The binder covers a patch of helices, strands and loops on a barstar (barnase inhibitor) domain-containing protein from Pseudomonadota, a surface that mixes charged side chains with aromatic rings.

Target: MSDLCRRLQNVQEAGVYRLNCPLADLRESAAECGFAMFEADIAAASGKGEVLAELARAIAAPDWFGHNWDALADTLGDLSWRPAPGYVLLLHGESSGEPRLDNVLDATVSFWELQHKAFWVFFA

Starting nanobody: EVQLVESGGGLVQPGGSLRLSCAASGFTFSSYYMYWVRQAPGKGLEWVSEIDNNGGLEKYPQSVRGRFTISRDNAKNTLYLQMNSLRPEDTAVYYCAKGLTPGVPSRFGEAGFVRGQGTLVTVSS

The two are predicted to dock like this:
Amino acid sequence: MSDLCRRLQNVQEAGVYRLNCPLADLRESAAECGFAMFEADIAAASGKGEVLAELARAIAAPDWFGHNWDALADTLGDLSWRPAPGYVLLLHGESSGEPRLDNVLDATVSFWELQHKAFWVFFA
Amino acid sequence: EVQLVESGGGLVQPGGSLRLSCAASGFTFSSYYMYWVRQAPGKGLEWVSEIDNNGGLEKYPQSVRGRFTISRDNAKNTLYLQMNSLRPEDTAVYYCAKGLTPGVPSRFGEAGFVRGQGTLVTVSS
């Protein structure tokens, strides 16, 4: 078991991070742990709508997804269509300039911690 | 004896940048998570950033996310904080802090958290 896989399983360590190690290491560790991994490329997104669309695609959001920040929060706090012992969300792009996204991500981590599951967010 | 010596603080205009440094000695620097914490006038300590022992993972509270960057040079036993887009609310004494246990993150607020004497950052017009 890799060090990163061991860390991913620690619910108290889960949070929003900047990833500064090779992406392949993260992907391999998530697979080793059996964690569900979602990847979204928001680097070229030019606003709320494109960010929401990329996130919805990445998590395979169900038909009822409402394409707003509250709907994203509800969807990330559900994930019943992708059951897993823990979750990794990898975001290509920057977190700056979109405070509602940061709020949703922080709330999602806290929600899953209360459910005893690790929800990790990495910006790359 | 563990020593952490912060430097690089000063007076800067809003929107400006500063780079803080922390010289570490008296322990195996590369084995520990390292932290920046700050204390604004009249307030308690606030966690600002965390970096793991080899620099692979960086963690930030929302208040500084996207503006501040923690880094380390394990060959020089030095920790850094690059602060960009500074705001008046970033005014504080900034402290470098060492994790309690090798290879394990420390919870903010735990007793025995070793820190330096701090460096003052003032963001004002």
């Amino acid at each position: 078991m890799s060090d990163l896989c061991r860390r991913l399983q620690n619910v108290q360590e889960a949070g929003v991070y900047r990833l500064n190690c090779p992406l392949a290491d993260l992907r391999e560790s998530a697979a080793e742990c059996g964690f569900a991994m979602f990847e979204a490329d928001i680097a070229a997104a030019s606003g709320k709508g494109e960010v929401l669309a990329e996130l919805a695609r990445a998590i395979a959001a169900p038909d009822w997804f409402g394409h707003n920040w509250d709907a994203l929060a509800d969807t990330l706090g559900d994930l019943s269509w992708r059951p897993a012992p823990g979750y990794v969300l990898l975001l290509h792009g920057e977190s700056s300039g979109e405070p509602r996204l940061d709020n949703v991500l922080d709330a999602t981590v806290s929600f899953w911690e209360l459910q005893h599951k690790a929800f990790w967010v990495f910006f790359a | 004896e563990v020593q952490l010596v912060e430097s690089g603080g000063g007076l800067v205009q809003p929107g400006g940048s500063l780079r803080l440094s922390c010289a570490a000695s008296g322990f195996t620097f590369s084995s520990y998570y390292m932290y920046w914490v700050r204390q604004a006038p009249g307030k308690g300590l606030e966690w600002v950033s965390e970096i793991d022992n080899n620099g692979g993972l960086e963690k930030y509270p929302q208040s500084v996310r996207g503006r501040f960057t923690i880094s380390r040079d394990n060959a020089k036993n030095t920790l850094y904080l690059q602060m960009n887009s500074l705001r008046p609310e970033d005014t504080a004494v900034y402290y470098c802090a060492k994790g309690l246990t090798p290879g394990v993150p420390s919870r903010f607020g735990e007793a025995g958290f070793v820190r330096g004497q701090g460096t003052l950052v003032t963001v004002s017009s």

Every structure and binding effect here is computed, not measured. Numbering runs sequentially along each chain, without an antibody scheme, and all mutations are in the binder.

At the start, the binder's CDR2 loop pairs backbone to backbone with target Arg18 and Asn20, while CDR1, CDR3 and the framework add side-chain contacts.

Problem: What does glycine 56 to serine do in CDR2?

Solution: Predicted binding is improved, and the mutation is kept. Serine preserves the backbone hydrogen bond to target Asn20 and adds packing against target Cys21, probably because it offers a side chain where glycine has none.

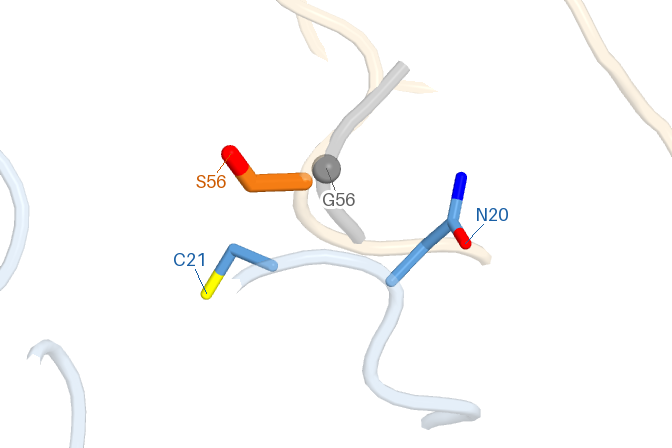
Glycine 56 to serine, with the old residue gray, the new one orange, and target Asn20 and Cys21 blue. Dashes in these pictures mark polar contacts in a single prediction; the text goes by what most predictions agree on, which may be fewer bonds.

Problem: What about tyrosine 33 to aspartate in CDR1, with asparagine 54 to lysine in CDR2?

Solution: The pair is predicted to strengthen binding and carries forward. Position 33 trades a hydrogen bond to target Arg7 for a salt bridge, while binder Asp52 loses its own. Position 54, previously without a steady partner, bridges to target Asp3. Both new charges complement the target, though their contributions cannot be separated.

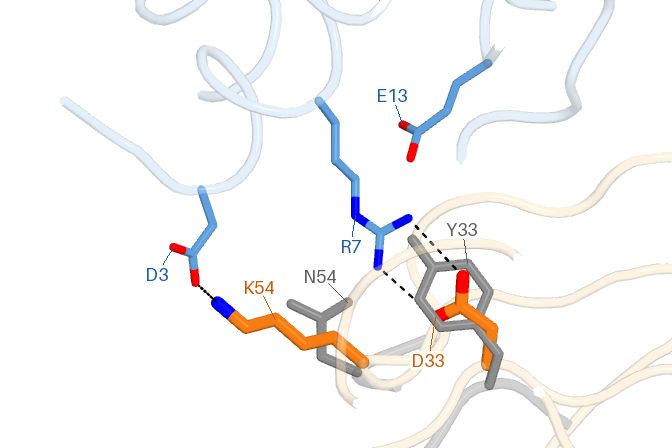
Tyrosine 33 to aspartate and asparagine 54 to lysine, with target Asp3, Arg7 and Glu13.

Problem: How does CDR2 take aspartate 52 to leucine plus serine 56 to isoleucine?

Solution: Predicted binding is sharply reduced. Greasy side chains replace small polar ones near target Arg7 and Asn20, but no reliable bound structure emerges to explain the loss.

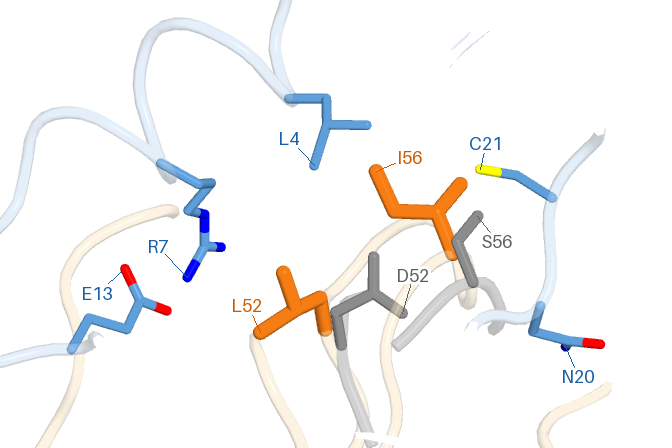
Aspartate 52 to leucine and serine 56 to isoleucine, with target Arg7, Asn20 and Cys21.

Problem: What follows from asparagine 53 to tyrosine and lysine 59 to tryptophan in CDR2, with glycine 103 to glutamate in CDR3?

Solution: This variant is predicted to bind more tightly and becomes the best design so far. Position 53 exchanges a hydrogen bond to target Arg7 for hydrogen bonding and packing with target Asp3. Trp59 rests against target Tyr17 as lysine does, but offers a broader face, while Glu103 has no lasting contact. Binder Arg107 now hydrogen bonds to that tyrosine, and binder Phe108 replaces it against target Gln12. No single mutation can claim the credit.

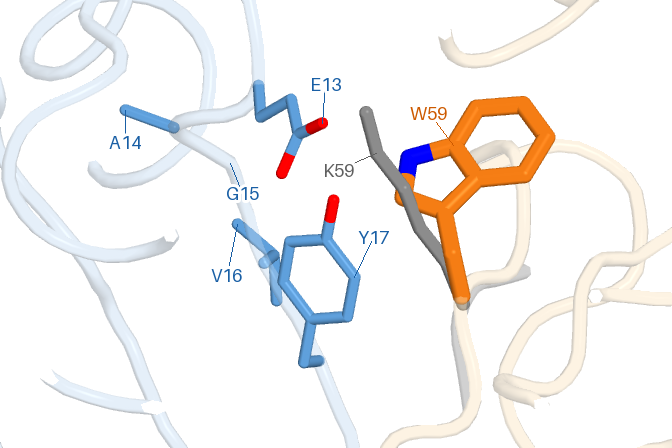
Lysine 59 to tryptophan, with target Glu13, Val16 and Tyr17.

Problem: Does glycine 55 to arginine in CDR2 matter?

Solution: The predicted effect is negative. Either residue only grazes target Asn20, so the contacts do not explain it. The loop may need glycine's flexibility.

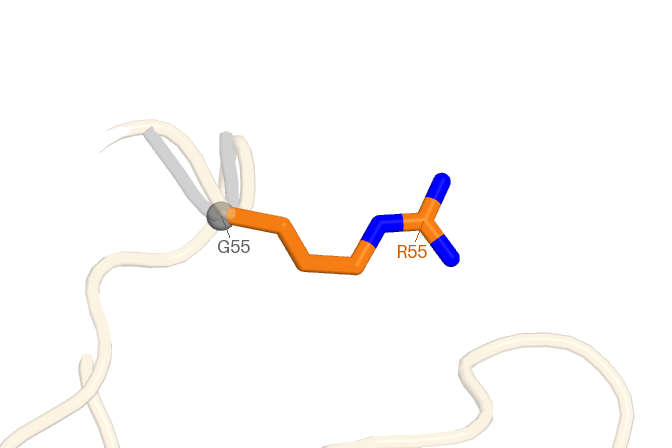
Glycine 55 to arginine, with no target residue near enough to draw.

Problem: How does tyrosine 53 to arginine in CDR2 compare?

Solution: Predicted binding is essentially unchanged, so tyrosine stays. A salt bridge to target Asp3 replaces the hydrogen bond and packing, but the new positive charge also sits near target Arg7. Attraction and repulsion may cancel.

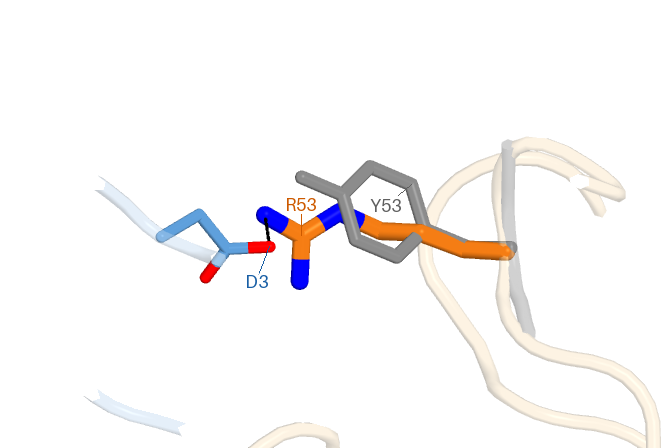
Tyrosine 53 to arginine, with target Asp3.

Problem: What happens in CDR2 with aspartate 52 to tyrosine and serine 56 to leucine?

Solution: The pair is computed to be unfavorable. Tyr52 lies against target Arg7 and Tyr17, where aspartate only brushes the arginine, and Leu56 keeps serine's contacts. Losing a negative charge near that arginine may outweigh the added packing.

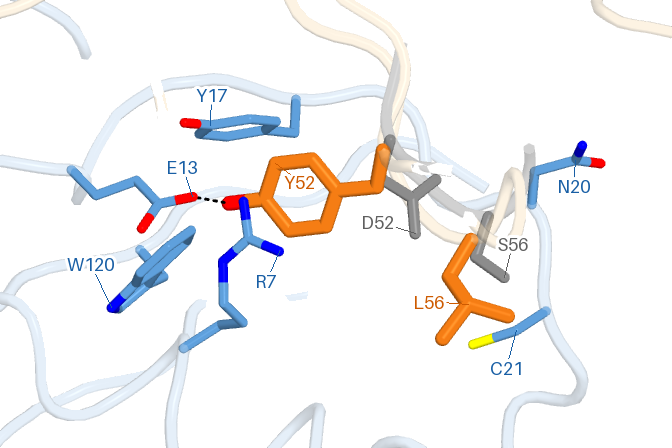
Aspartate 52 to tyrosine and serine 56 to leucine, with target Arg7, Tyr17, Asn20 and Cys21.

Problem: What if CDR2 returns lysine 54 to asparagine?

Solution: The variant is predicted to bind more weakly. By now the lysine has no steady target contact, and neither does asparagine, so the effect looks indirect. The bridge to target Arg7 passes from binder Asp33 to Asp52, binder Tyr53 loses its hydrogen bond, and binder Leu57 leaves target Tyr17.

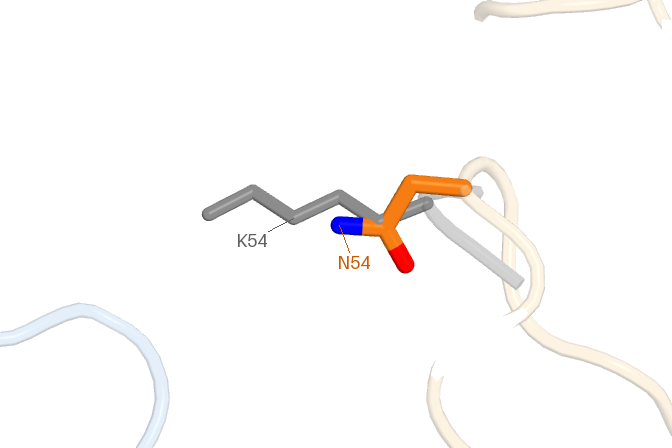
Lysine 54 to asparagine, with no target residue within drawing range.

Problem: How does leucine 57 to tryptophan fare in CDR2?

Solution: It is predicted to weaken binding greatly. Leucine nestles among target Arg7, Tyr17 and Phe122, whereas the variant cannot be placed with confidence. Tryptophan is probably too large for that space.

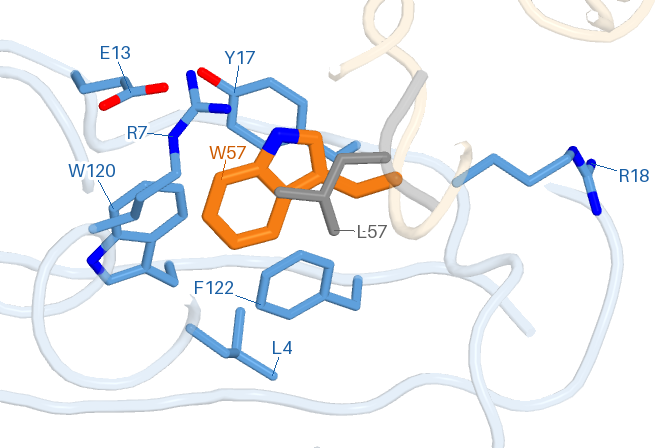
Leucine 57 to tryptophan, with target Arg7, Tyr17 and Phe122.

Problem: And arginine 107 to tryptophan in CDR3?

Solution: The predicted effect is strongly negative. Arginine's long, flexible side chain hydrogen bonds to target Tyr17. A rigid ring may be unable to do the same, although the modelled complex is too uncertain to tell.

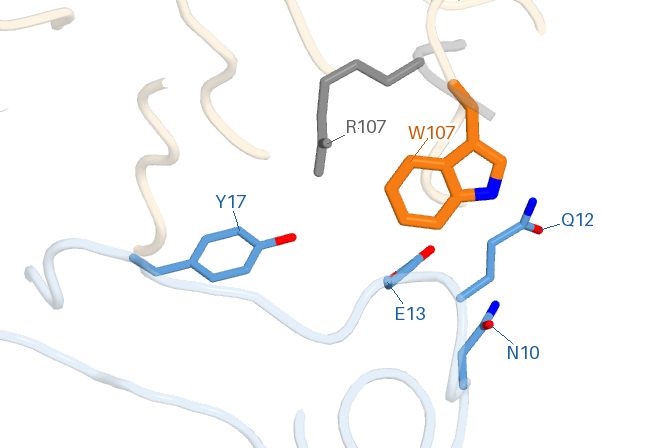
Arginine 107 to tryptophan, with target Gln12, Glu13 and Tyr17.

Problem: What comes of glycine 55 to glutamine and glutamate 58 to histidine in CDR2, plus glutamate 103 to leucine in CDR3?

Solution: Predicted binding falls steeply, leaving no trustworthy structure. Of the original residues, only Glu58 is well engaged, with backbone pairing and packing at target Arg18 and a hydrogen bond to target Asn20. Its loss is one suspect, and the loss of glycine is another.

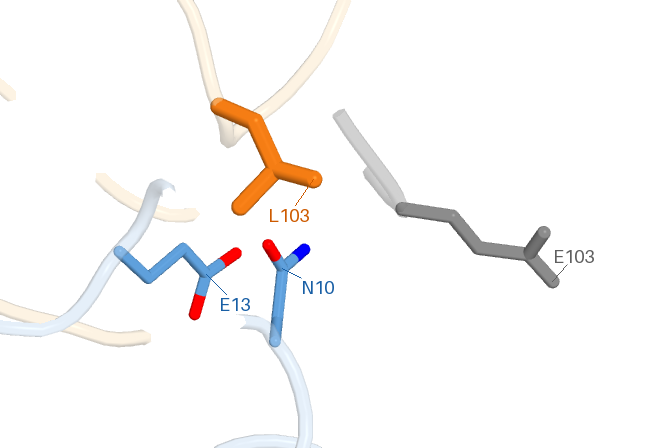
Glutamate 103 to leucine, with target Asn10 and Glu13.

Problem: What does proline 105 to histidine do in CDR3?

Solution: Predicted binding is reduced. The residue's packing moves from target Glu13 to target Arg7, and the binder loses Asp33's salt bridge and Tyr53's hydrogen bond, although Asp52 gains a bridge. Histidine seems to disturb the network around the arginine.

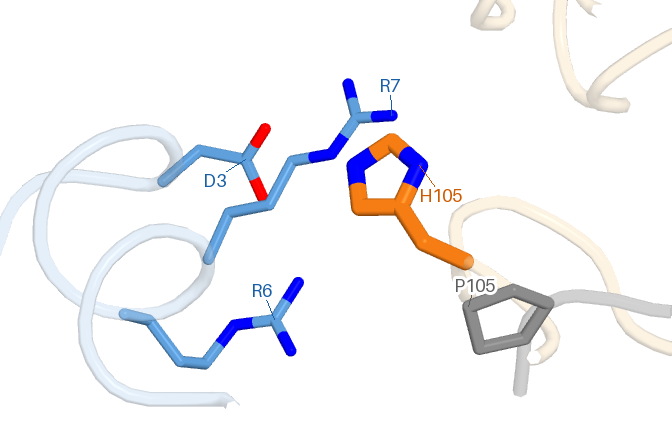
Proline 105 to histidine, with target Asp3, Arg6 and Arg7.

Problem: Does serine 56 to glutamine in CDR2 make a difference?

Solution: The predicted effect is about neutral, and serine remains. Both residues bond to the backbone of target Asn20 and touch target Cys21, so extra length apparently adds little.

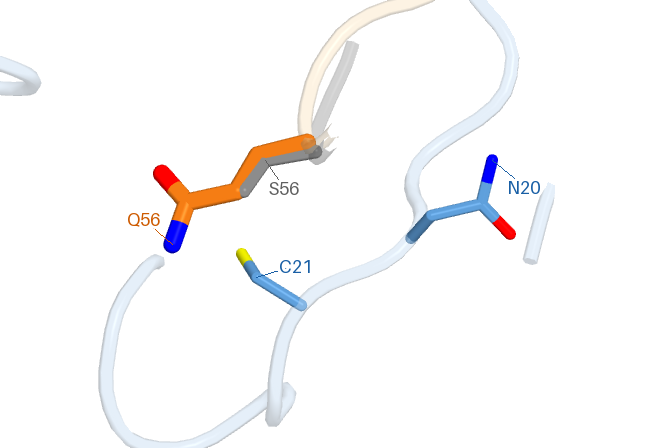
Serine 56 to glutamine, with target Asn20 and Cys21.

Problem: How about tyrosine 53 to glutamine in CDR2, with arginine 107 to lysine in CDR3?

Solution: Together they are predicted to weaken binding. Lysine keeps the hydrogen bond to target Tyr17, but glutamine gives up the contacts with target Asp3. Binder Asp33 and Glu50 also end up near target Glu13, where like charges may repel.

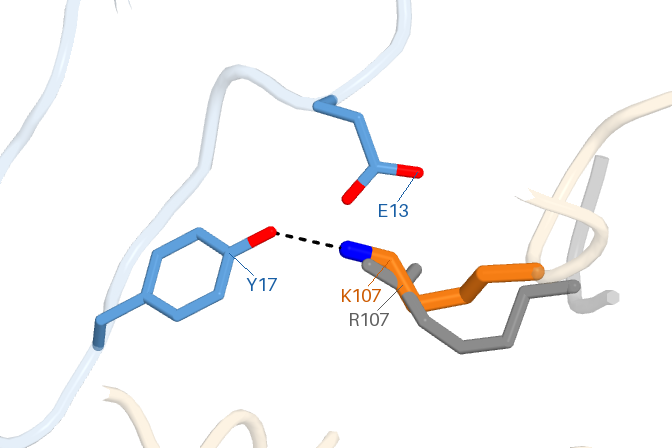
Arginine 107 to lysine, with target Glu13 and Tyr17.

Problem: What results from glycine 55 to leucine and serine 56 to glycine in CDR2, with arginine 107 to aspartate in CDR3?

Solution: The combination is computed to be highly unfavorable, and its placement is unreliable. It removes the side chains that meet target Cys21 and Tyr17, and may put an acid near target Glu13. Any of the mutations could contribute.

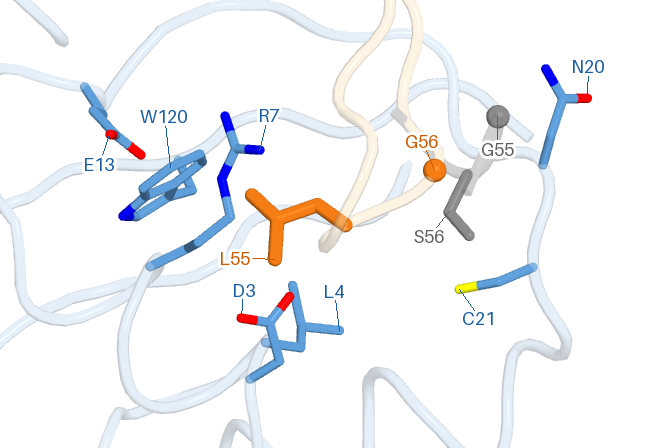
Serine 56 to glycine and glycine 55 to leucine, with target Asn20 and Cys21.

Problem: What about glutamate 50 to serine and leucine 57 to lysine in CDR2, plus phenylalanine 108 to valine in CDR3?

Solution: This variant is predicted to bind far more weakly. In the best design so far, Glu50 bridges to target Arg7, Leu57 meets the target's aromatic rings, and Phe108 covers target Gln12 and Glu13. Burying lysine's charge could be costly, but there is no dependable structure to check.

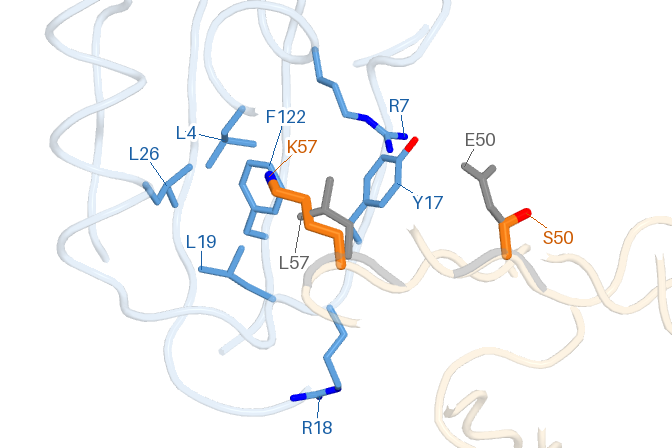
Leucine 57 to lysine and glutamate 50 to serine, with target Arg7, Tyr17 and Phe122.

Problem: How do aspartate 33 to glutamate, tyrosine 53 to asparagine and phenylalanine 108 to proline, one in each CDR, work out?

Solution: Predicted binding is greatly reduced. Glu33 still bridges to target Arg7, but the longer acid also approaches target Glu13. Asn53 and Pro108 hold no steady contacts, unlike the rings they replace. Repulsion and lost packing may add up.

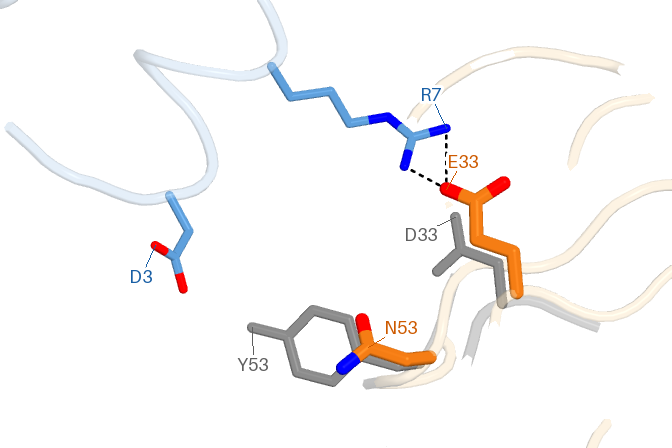
Aspartate 33 to glutamate and tyrosine 53 to asparagine, with target Asp3 and Arg7.

Problem: What do glutamate 50 to aspartate and tyrosine 53 to histidine do in CDR2?

Solution: The predicted effect is severely negative. A shorter acid might not reach target Arg7, and histidine might lose tyrosine's hold on target Asp3. Without a credible bound model, both ideas remain guesses.

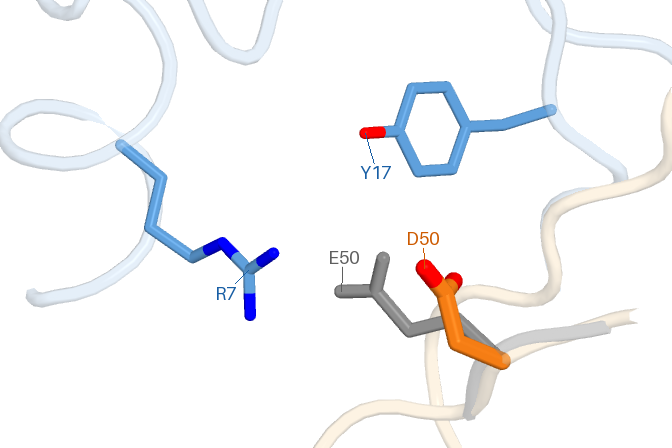
Glutamate 50 to aspartate, with target Arg7 and Tyr17.

The best design overall comes from the fourth round and is predicted to bind far more tightly than the start, with a confidently modelled interface. It carries Asp33, Tyr53, Lys54, Ser56, Trp59 and Glu103.

Final nanobody: EVQLVESGGGLVQPGGSLRLSCAASGFTFSSYDMYWVRQAPGKGLEWVSEIDYKGSLEWYPQSVRGRFTISRDNAKNTLYLQMNSLRPEDTAVYYCAKGLTPEVPSRFGEAGFVRGQGTLVTVSS

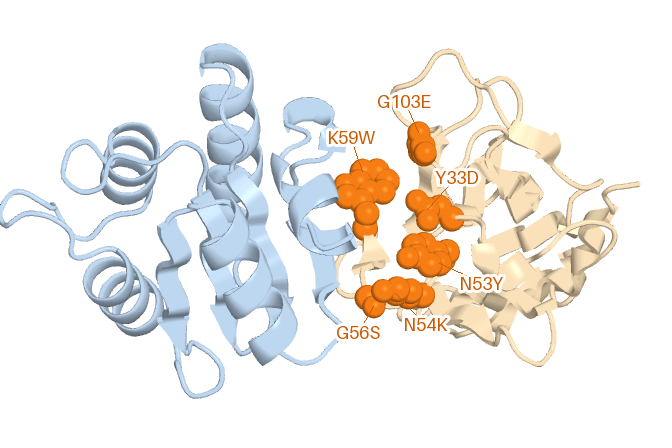
The final complex, with the target pale blue, the binder pale orange, and side chains that differ from the start as orange spheres.

The predictions favor a binder that meets target Arg7 with acids, aspartate at 33 and glutamate at 50, and surrounds target Tyr17 with a compact leucine at 57, tryptophan at 59 and a hydrogen-bonding arginine at 107. Binder Ser56 and Glu58 pair with the target's backbone, and glutamine serves about as well at 56. Position 53 does best with a side chain that engages target Asp3, either tyrosine or arginine. Binder Pro105 and Phe108 cover the patch at target Gln12 and Glu13, while framework Gln62 and Arg65, never varied, hold the helix around target Asp102.

The predictions also favor keeping binder Lys54 and Gly55, despite their scant direct contact. They argue against tryptophan at 57 or 107 and histidine at 105. Less certainly, since these mutations come in combinations, they discourage hydrophobic replacements at 52 and 56, a charge at 57, and acids that stray toward target Glu13.